# Designing an antibody Fv against a bacterial polyketide cyclase

The target is a bacterial polyketide cyclase. The site is largely helical and mixes charged side chains with hydrophobic patches. Every structure and binding effect described here, however plausible, is computed rather than measured.

Target: MDAVLTPIAELDAELNQMILEGRALEAFEKFYADSCVMMDQGFEPWEGKELNRQREEDFFSKITDFRAGELKESAVGDDVTFSIWHFDYTHAEWGDVKYDQVAVRHWKDGKIVLERFYKG

Starting Fv: VH: EVQLVQSGAEVKKPGASVKVSCKASGYTFTVYYIHWVRQAPGQGLEWIGGIVAYIGKKVYRRKFQGRVTMTADTSTSTVYMELSSLRSEDTAVYYCARSGSLYAFDVWGQGTLVTVSS VL: DVQVTQSPSSLSASVGDRVTITCRSSQSLVDTLGDNLLSWYLHKPGKAPQLLIYEASNRASGVPDRFSGSGSGTDFTLTISSLQPEDFATYYCMQSKDLKATFGQGTKVEIK

Backbone model:
Amino acid sequence: MDAVLTPIAELDAELNQMILEGRALEAFEKFYADSCVMMDQGFEPWEGKELNRQREEDFFSKITDFRAGELKESAVGDDVTFSIWHFDYTHAEWGDVKYDQVAVRHWKDGKIVLERFYKG
Amino acid sequence: EVQLVQSGAEVKKPGASVKVSCKASGYTFTVYYIHWVRQAPGQGLEWIGGIVAYIGKKVYRRKFQGRVTMTADTSTSTVYMELSSLRSEDTAVYYCARSGSLYAFDVWGQGTLVTVSS
Amino acid sequence: DVQVTQSPSSLSASVGDRVTITCRSSQSLVDTLGDNLLSWYLHKPGKAPQLLIYEASNRASGVPDRFSGSGSGTDFTLTISSLQPEDFATYYCMQSKDLKATFGQGTKVEIK
Repeated sequence: MDAVLTPIAELDAELNQMILEGRALEAFEKFYADSCVMMDQGFEPWEGKELNRQREEDFFSKITDFRAGELKESAVGDDVTFSIWHFDYTHAEWGDVKYDQVAVRHWKDGKIVLERFYKG
Repeated sequence: EVQLVQSGAEVKKPGASVKVSCKASGYTFTVYYIHWVRQAPGQGLEWIGGIVAYIGKKVYRRKFQGRVTMTADTSTSTVYMELSSLRSEDTAVYYCARSGSLYAFDVWGQGTLVTVSS
Repeated sequence: DVQVTQSPSSLSASVGDRVTITCRSSQSLVDTLGDNLLSWYLHKPGKAPQLLIYEASNRASGVPDRFSGSGSGTDFTLTISSLQPEDFATYYCMQSKDLKATFGQGTKVEIK
């Protein structure tokens, strides 16, 4: 009895669509594994869903003016997906911020276990 | 305690506008959608639209597009729904409700009666 | 838009009865993870609606276990295993698969 798993391309597309709809925290709860690790340049890894939930809530709660969130490109590998985003917003602690970002997501059993961010 | 508290009842004439407020407390206001749902006398629940403050995204039922405007004031944790060009069939109790990680409306305001009469 | 239709529109029952209400969706409500994005609400005149069931089968916090939800895809059922006096109310299903939520027309459960 082998269940047919949804291809990660479809999972990633739904995750990105939810982000575009302003459902980023719902998407985090839905698609990220309890063991998820998030990584960004210059920082030690953030391990576990509870820590990353708090980080995500803190981040979104401090957006004071959102001007753009645009999915520019995406690609799908065997167990990894790539999304290129353009963001333009004001953050209560960082001020006006504008950048392109690549989110690299590693999937296991229909959930993200590792996400790495690269900025240009 | 998570709460949504709405403004008081309104009586309006046809053609006027009404603005109902919904003040949130007890949770991170900007990161969850707040929806508006109404019930006219003898009718069922009808979704009007929703707003999420952190990206300023608004979504409206097509029926209300052009007549409804939703805004958020993050400094007071308050959402507003304004309905213009009122008609008698807009007489209803209007509710705000939060949706979050449950994909359901888990917290509701107490309701605001809007009466539209000539 | 996704439509949801409830049956019956009303019913009469006695305390202790088993009650079933059905909800049918015009489209599958299954998401990419296999969850069914349908919820059930209880609504009494003069009160705010109350969430009973989310994701088709999960009871919301504080909801008695006599309430259960089942179904998948397009067909869903709310069951009250033993009706209590406080359960006489109107019940609504709601789809939330997309951002534009849709309620069923309601099922009024009346005392016989």

Binder residues carry H: (heavy) or L: (light), target residues have no prefix, and numbering is sequential along each chain. At the start, the heavy chain covers the region around E21–L25 and F60, while CDR-L1 meets E14, K30 and F31. Each trial modifies the current lead and is compared with it.

## Trial 1

H:I55F enlarges a CDR-H2 residue lying against G22 and F66, and L:S96T alters one that grazes R23. Predicted binding is greatly reduced. The complex cannot be modelled reliably, so the contacts offer no explanation.

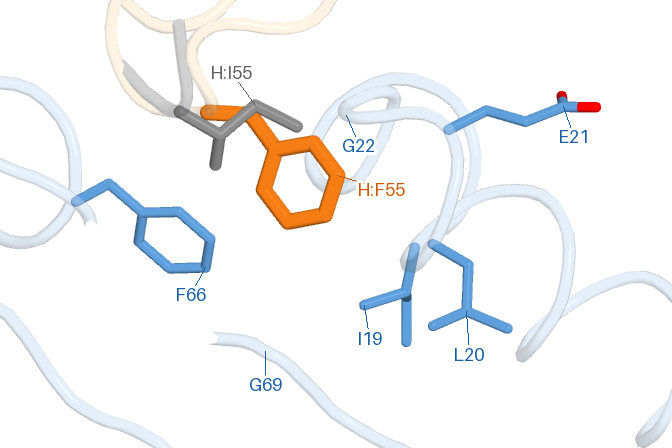
H:I55F near G22 and F66, with the old side chain gray, the new one orange and target residues blue. These views use one predicted model apiece and draw its polar contacts as dashes; the text follows the consensus of the predictions, so the two can differ.

## Trial 2

L:D31N neutralizes an aspartate that pairs with K30 but lies near the like-charged E14. L:L99G removes a side chain resting on E21 and R23. The variant comes out far behind in the prediction, with no dependable binding mode. Losing a salt bridge and packing may outweigh any relief of repulsion.

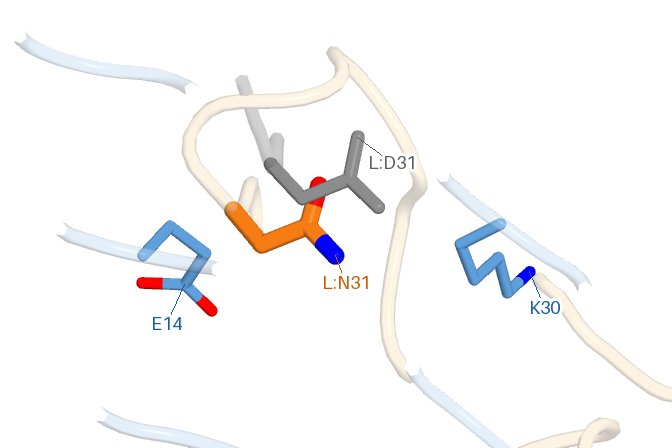
L:D31N beside E14 and K30.

## Trial 3

H:S99R and H:S101L replace two CDR-H3 serines, the first just reaching E26 and the second touching E29. Predicted binding is improved, and both substitutions enter the current lead. H:R99 forms a salt bridge with E26 despite the nearby R23, while H:L101 spreads over L25, E26 and E29. The longer side chains probably reach surface that serine cannot, though their contributions are not separated.

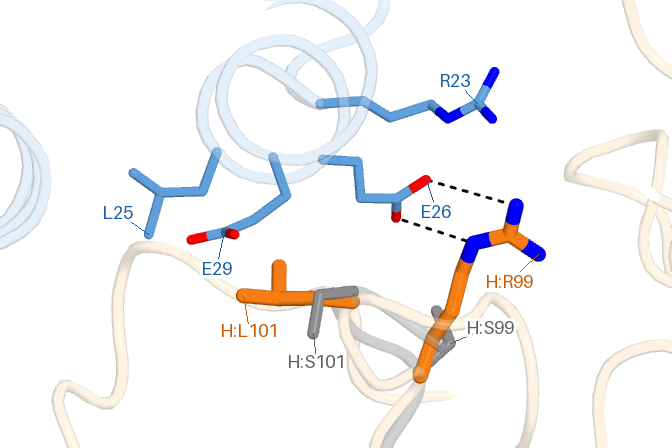
H:S99R and H:S101L with R23, L25, E26 and E29.

## Trial 4

H:A53V enlarges a CDR-H2 residue with no lasting target contact, and H:L101S returns the leucine covering L25, E26 and E29 to serine. The pair strongly underperforms in silico. Its placement is uncertain, but lost leucine packing or a crowded CDR-H2 could be responsible.

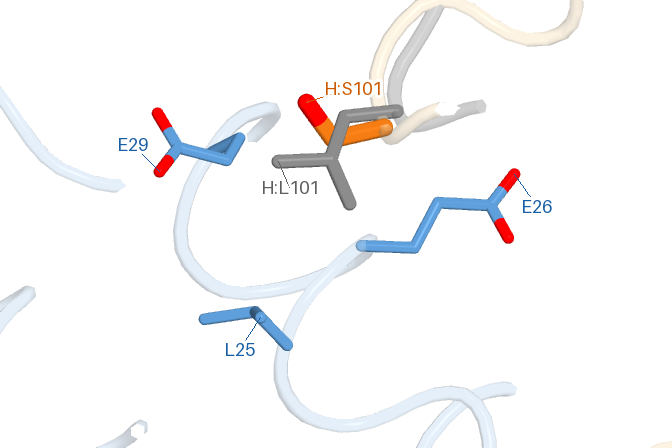
H:L101S beside L25, E26 and E29.

## Trial 5

H:K57R alters a marginal contact with L20 and E21, and H:L101D puts an acid in place of the leucine on L25, E26 and E29. H:R99F and L:D31L replace the salt-bridge partners of E26 and K30. The set is predicted to destabilize the complex severely, and no reliable structure emerges. Removing those charge pairs while placing aspartate near glutamates is probably costly.

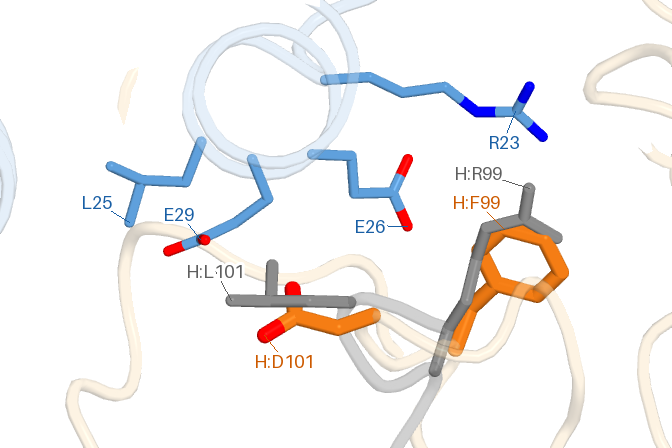
H:L101D and H:R99F with R23, L25, E26 and E29.

## Trial 6

In CDR-H1, H:T30F replaces a threonine skimming F60 and S61. H:Y33F takes the hydroxyl from a tyrosine that hydrogen-bonds to the E21 backbone and leans on R23. Predicted binding is sharply reduced. Both phenylalanines make only glancing contacts, and H:Y54 loses its hydrogen bonds to the G22 and A24 backbone. The hydroxyl may help seat the neighboring loops.

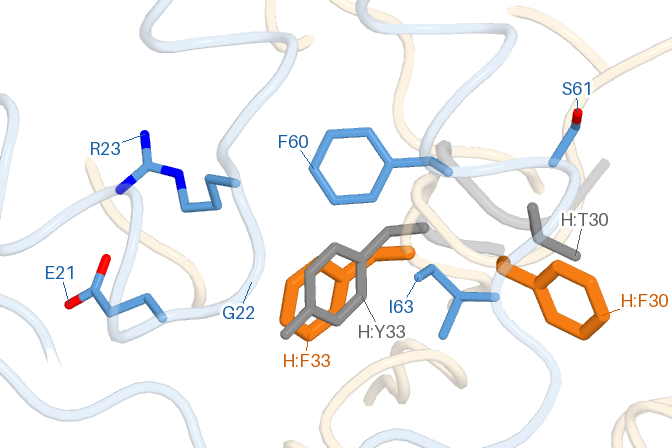
H:Y33F and H:T30F with E21, R23, F60 and I63.

## Trial 7

H:T30Y changes the same threonine near F60 and S61, while H:R99Y replaces the arginine paired with E26. This design falls far behind in the prediction. No trustworthy geometry is available, but tyrosine's lack of positive charge is a plausible factor.

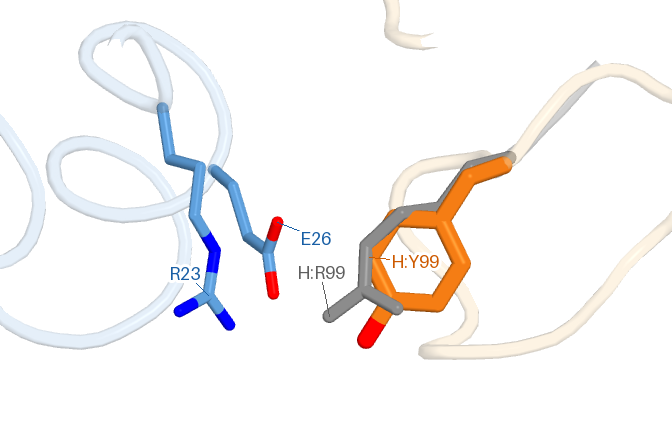
H:R99Y beside R23 and E26.

## Trial 8

H:V31I adds a carbon against L25 and F60, and L:L99F makes the leucine on R23 aromatic. In silico, the pair underperforms by a wide margin and has no well-defined placement. One or both positions may have little room for extra bulk.

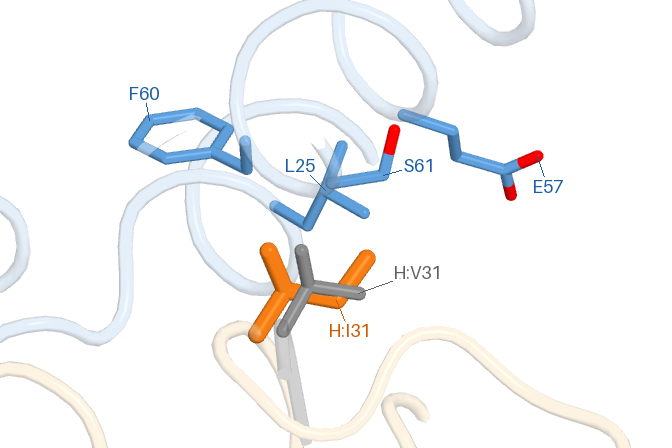
H:V31I among L25, E57, F60 and S61.

## Trial 9

Larger aromatics enter through H:Y33W (previously contacting E21 and R23), H:I55Y (G22 and F66), H:Y103W (E26) and L:L33Y (L11, K30 and F31). Predicted binding is reduced. Each new residue makes a hydrogen bond: H:W103 to E26, and H:W33, H:Y55 and L:Y33 to the backbones of G22, L20 and G110, respectively. The original H:Y33 contacts and the bond from H:Y54 to G22 disappear, which may offset these gains.

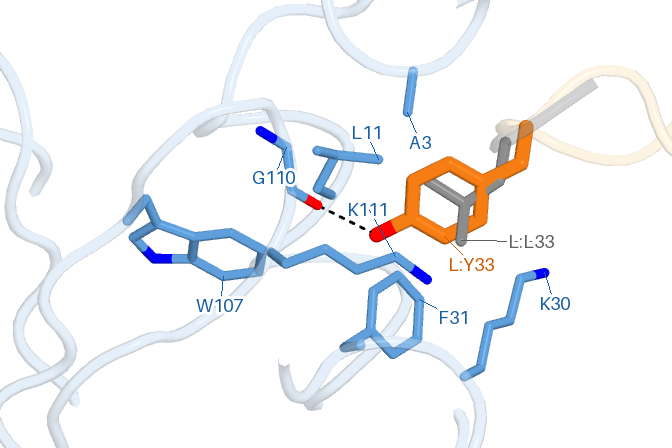
L:L33Y with L11, K30, F31, G110 and K111.

## Trial 10

H:V31A trims the valine on L25 and F60, and H:K57L replaces a lysine at the edge of L20 and E21. H:R99Y and H:Y103I both change partners of E26. A large destabilization of the complex is predicted. H:A31 and H:I103 keep their neighbors and H:L57 meets E21, but H:Y99 hardly reaches E26 and H:Y54 loses its backbone hydrogen bonds. The missing salt bridge is a likely contributor, as in trials 5 and 7.

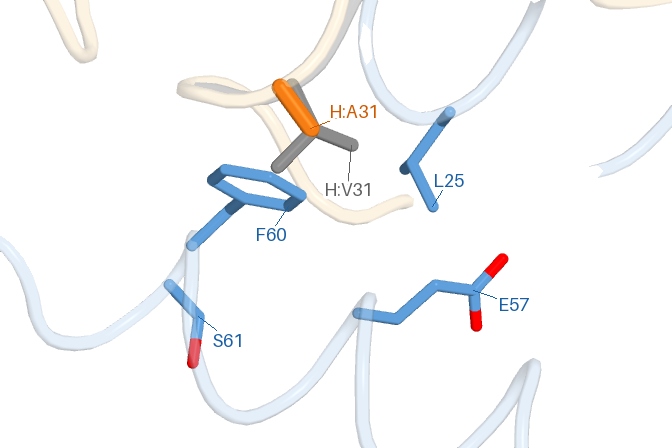
H:V31A among L25, E57, F60 and S61.

## Trial 11

H:G100P stiffens CDR-H3 at a glycine that brushes E26, and L:K97R changes a lysine with no persistent target contact. The variant comes out behind in the prediction. Neither new residue gains a contact, and H:R99 no longer lies snugly against E26. Proline may restrict the loop shape that positions this arginine.

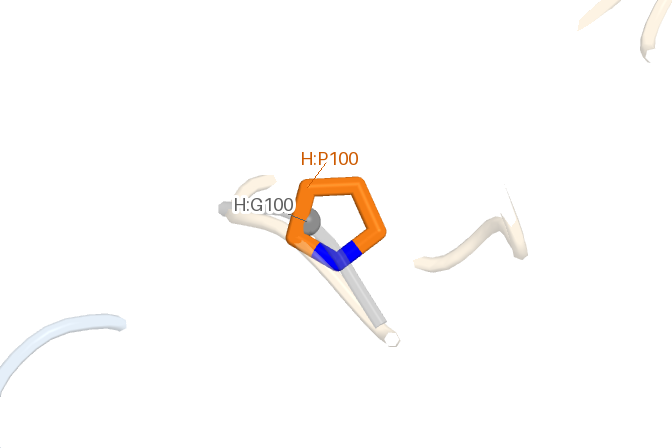
H:G100P, with no target residue close enough to be drawn.

## Trial 12

H:Y54W replaces a tyrosine that touches G22 and F60 and hydrogen-bonds to the G22 and A24 backbone. H:G100V changes the glycine near E26. The combination underperforms in silico. Tryptophan reaches I63 and F66 but loses the A24 bond. H:R99 again loses its packing with E26, suggesting that glycine suits the adjacent position.

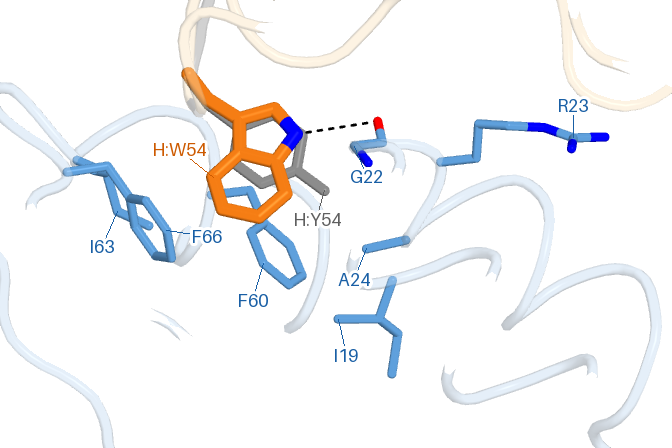
H:Y54W with G22, A24, F60, I63 and F66.

## Trial 13

The substitutions are H:V31M (previously against L25 and F60), H:Y54E (G22, A24 and F60), H:I55W (G22 and F66) and L:L99K (R23). Predicted binding drops steeply, leaving the arrangement of the complex unresolved. Glutamate beside the hydrophobic F60 and lysine beside the positive R23 are both plausible liabilities.

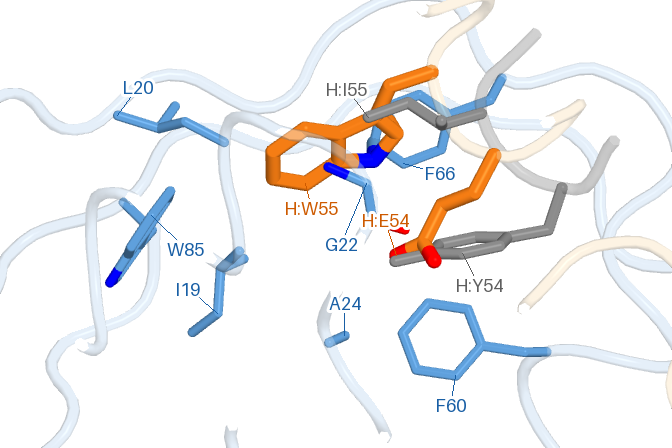
H:I55W and H:Y54E with G22, A24, F60 and F66.

## Trial 14

H:Y54H shrinks the ring contacting G22, A24 and F60, while L:L99M replaces the leucine on R23. The prediction puts this variant far behind, without a credible binding mode. Histidine may cover the hydrophobic patch poorly, and flexible methionine may fit less well than leucine.

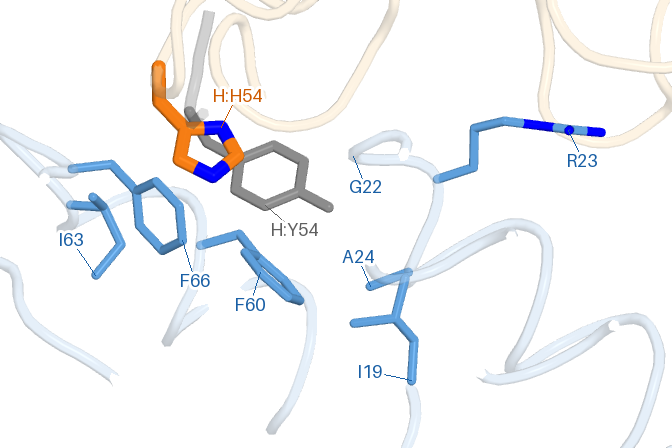
H:Y54H with G22, A24, F60 and I63.

## Trial 15

L:L37E in CDR-L1 and L:K97R in CDR-L3 change residues that make no sustained target contact. The pair is predicted to stabilize the complex, and both join the current lead. L:E37 forms a salt bridge with K30, L:R97 grazes R23, and H:T28 gains a hydrogen bond to E57. The new charge pair is the likeliest explanation, although neither substitution is tested alone.

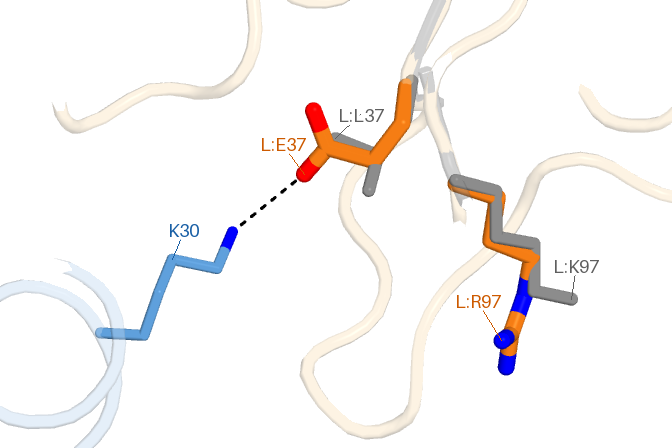
L:K97R and L:L37E, shown with K30.

## Trial 16

H:K57H changes a lysine that just reaches E21, and H:L101I moves the branch point of the side chain covering L25, E26 and E29. Predicted binding is reduced. H:H57 settles against E21, but H:I101 retains only E29. Leucine's branching farther from the backbone may be what lets it span this surface.

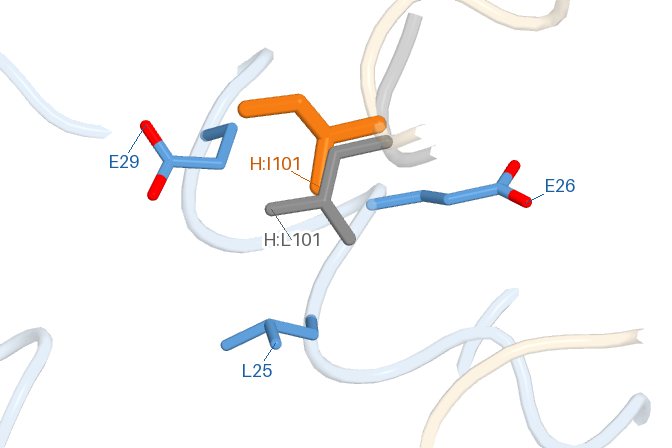
H:L101I beside L25, E26 and E29.

## Trial 17

H:V52I enlarges a residue on G22, and H:I55F one on G22 and F66. H:Y103G removes a ring touching M18, E26 and K30, while L:V30R changes a residue with no regular target contact. The variant outperforms the current lead in silico, and all four substitutions are kept.

H:F55 covers L20, E21, G22 and F66, and H:Y54 reaches I63 while losing its A24 bond. H:I52 and H:G103 make only faint contacts, and L:R30 makes no lasting one. Broader aromatic packing may explain the gain, but H:I55F is also part of the large loss in trial 1, so its value may depend on the accompanying residues.

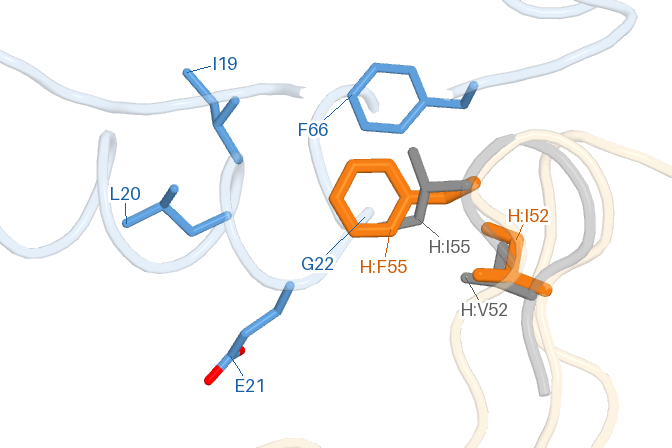
H:I55F and H:V52I with L20, E21, G22 and F66.

## The resulting design

The best design comes from trial 17, and its predicted binding is greatly improved over the start, with a confidently modelled interface. It carries H:V52I, H:I55F, H:S99R, H:S101L, H:Y103G, L:V30R, L:L37E and L:K97R.

Final Fv: VH: EVQLVQSGAEVKKPGASVKVSCKASGYTFTVYYIHWVRQAPGQGLEWIGGIIAYFGKKVYRRKFQGRVTMTADTSTSTVYMELSSLRSEDTAVYYCARRGLLGAFDVWGQGTLVTVSS VL: DVQVTQSPSSLSASVGDRVTITCRSSQSLRDTLGDNELSWYLHKPGKAPQLLIYEASNRASGVPDRFSGSGSGTDFTLTISSLQPEDFATYYCMQSRDLKATFGQGTKVEIK

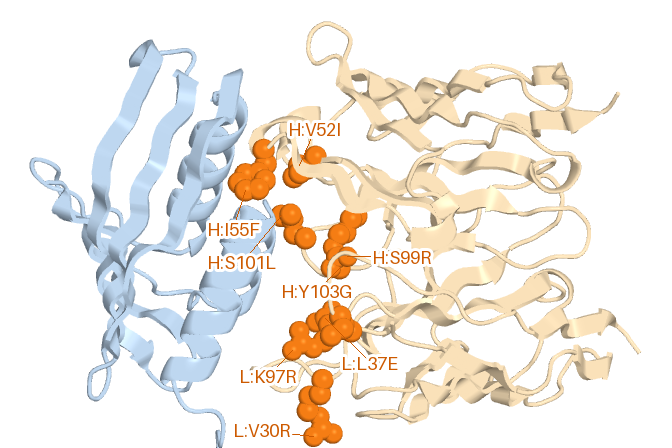
The final complex, with the target pale blue, the binder pale orange and side chains that differ from the start as orange spheres.

## What this target wants from a binder

The predictions favor complementary charges. H:R99 pairs with E26, L:R97 reaches E14 in the final model, and L:D31, L:D35, L:E37 and L:E55 surround K30.

They also favor closely fitted hydrophobic side chains. The aromatics H:Y54 and H:F55 cover the patch around G22, F60, I63 and F66, while the compact H:V31 sits on L25 and F60. Leucines serve at H:101 (across L25, E26 and E29), L:33 (on L11, K30 and F31) and L:99 (on E21 and R23). Hydrogen bonds come from H:Y33 to the E21 backbone, H:T28 to E57, and L:T32 to T6 and E14.

Because every trial combines substitutions, preferences at single positions remain inferences. With that caveat, the predictions argue against removing the partners of E26 or K30, placing an acid at H:54 or H:101, and replacing H:Y33, H:Y54, H:G100 or L:L99. Adding bulk or hydrogen bonds at the expense of existing contacts is no guarantee of better predicted binding.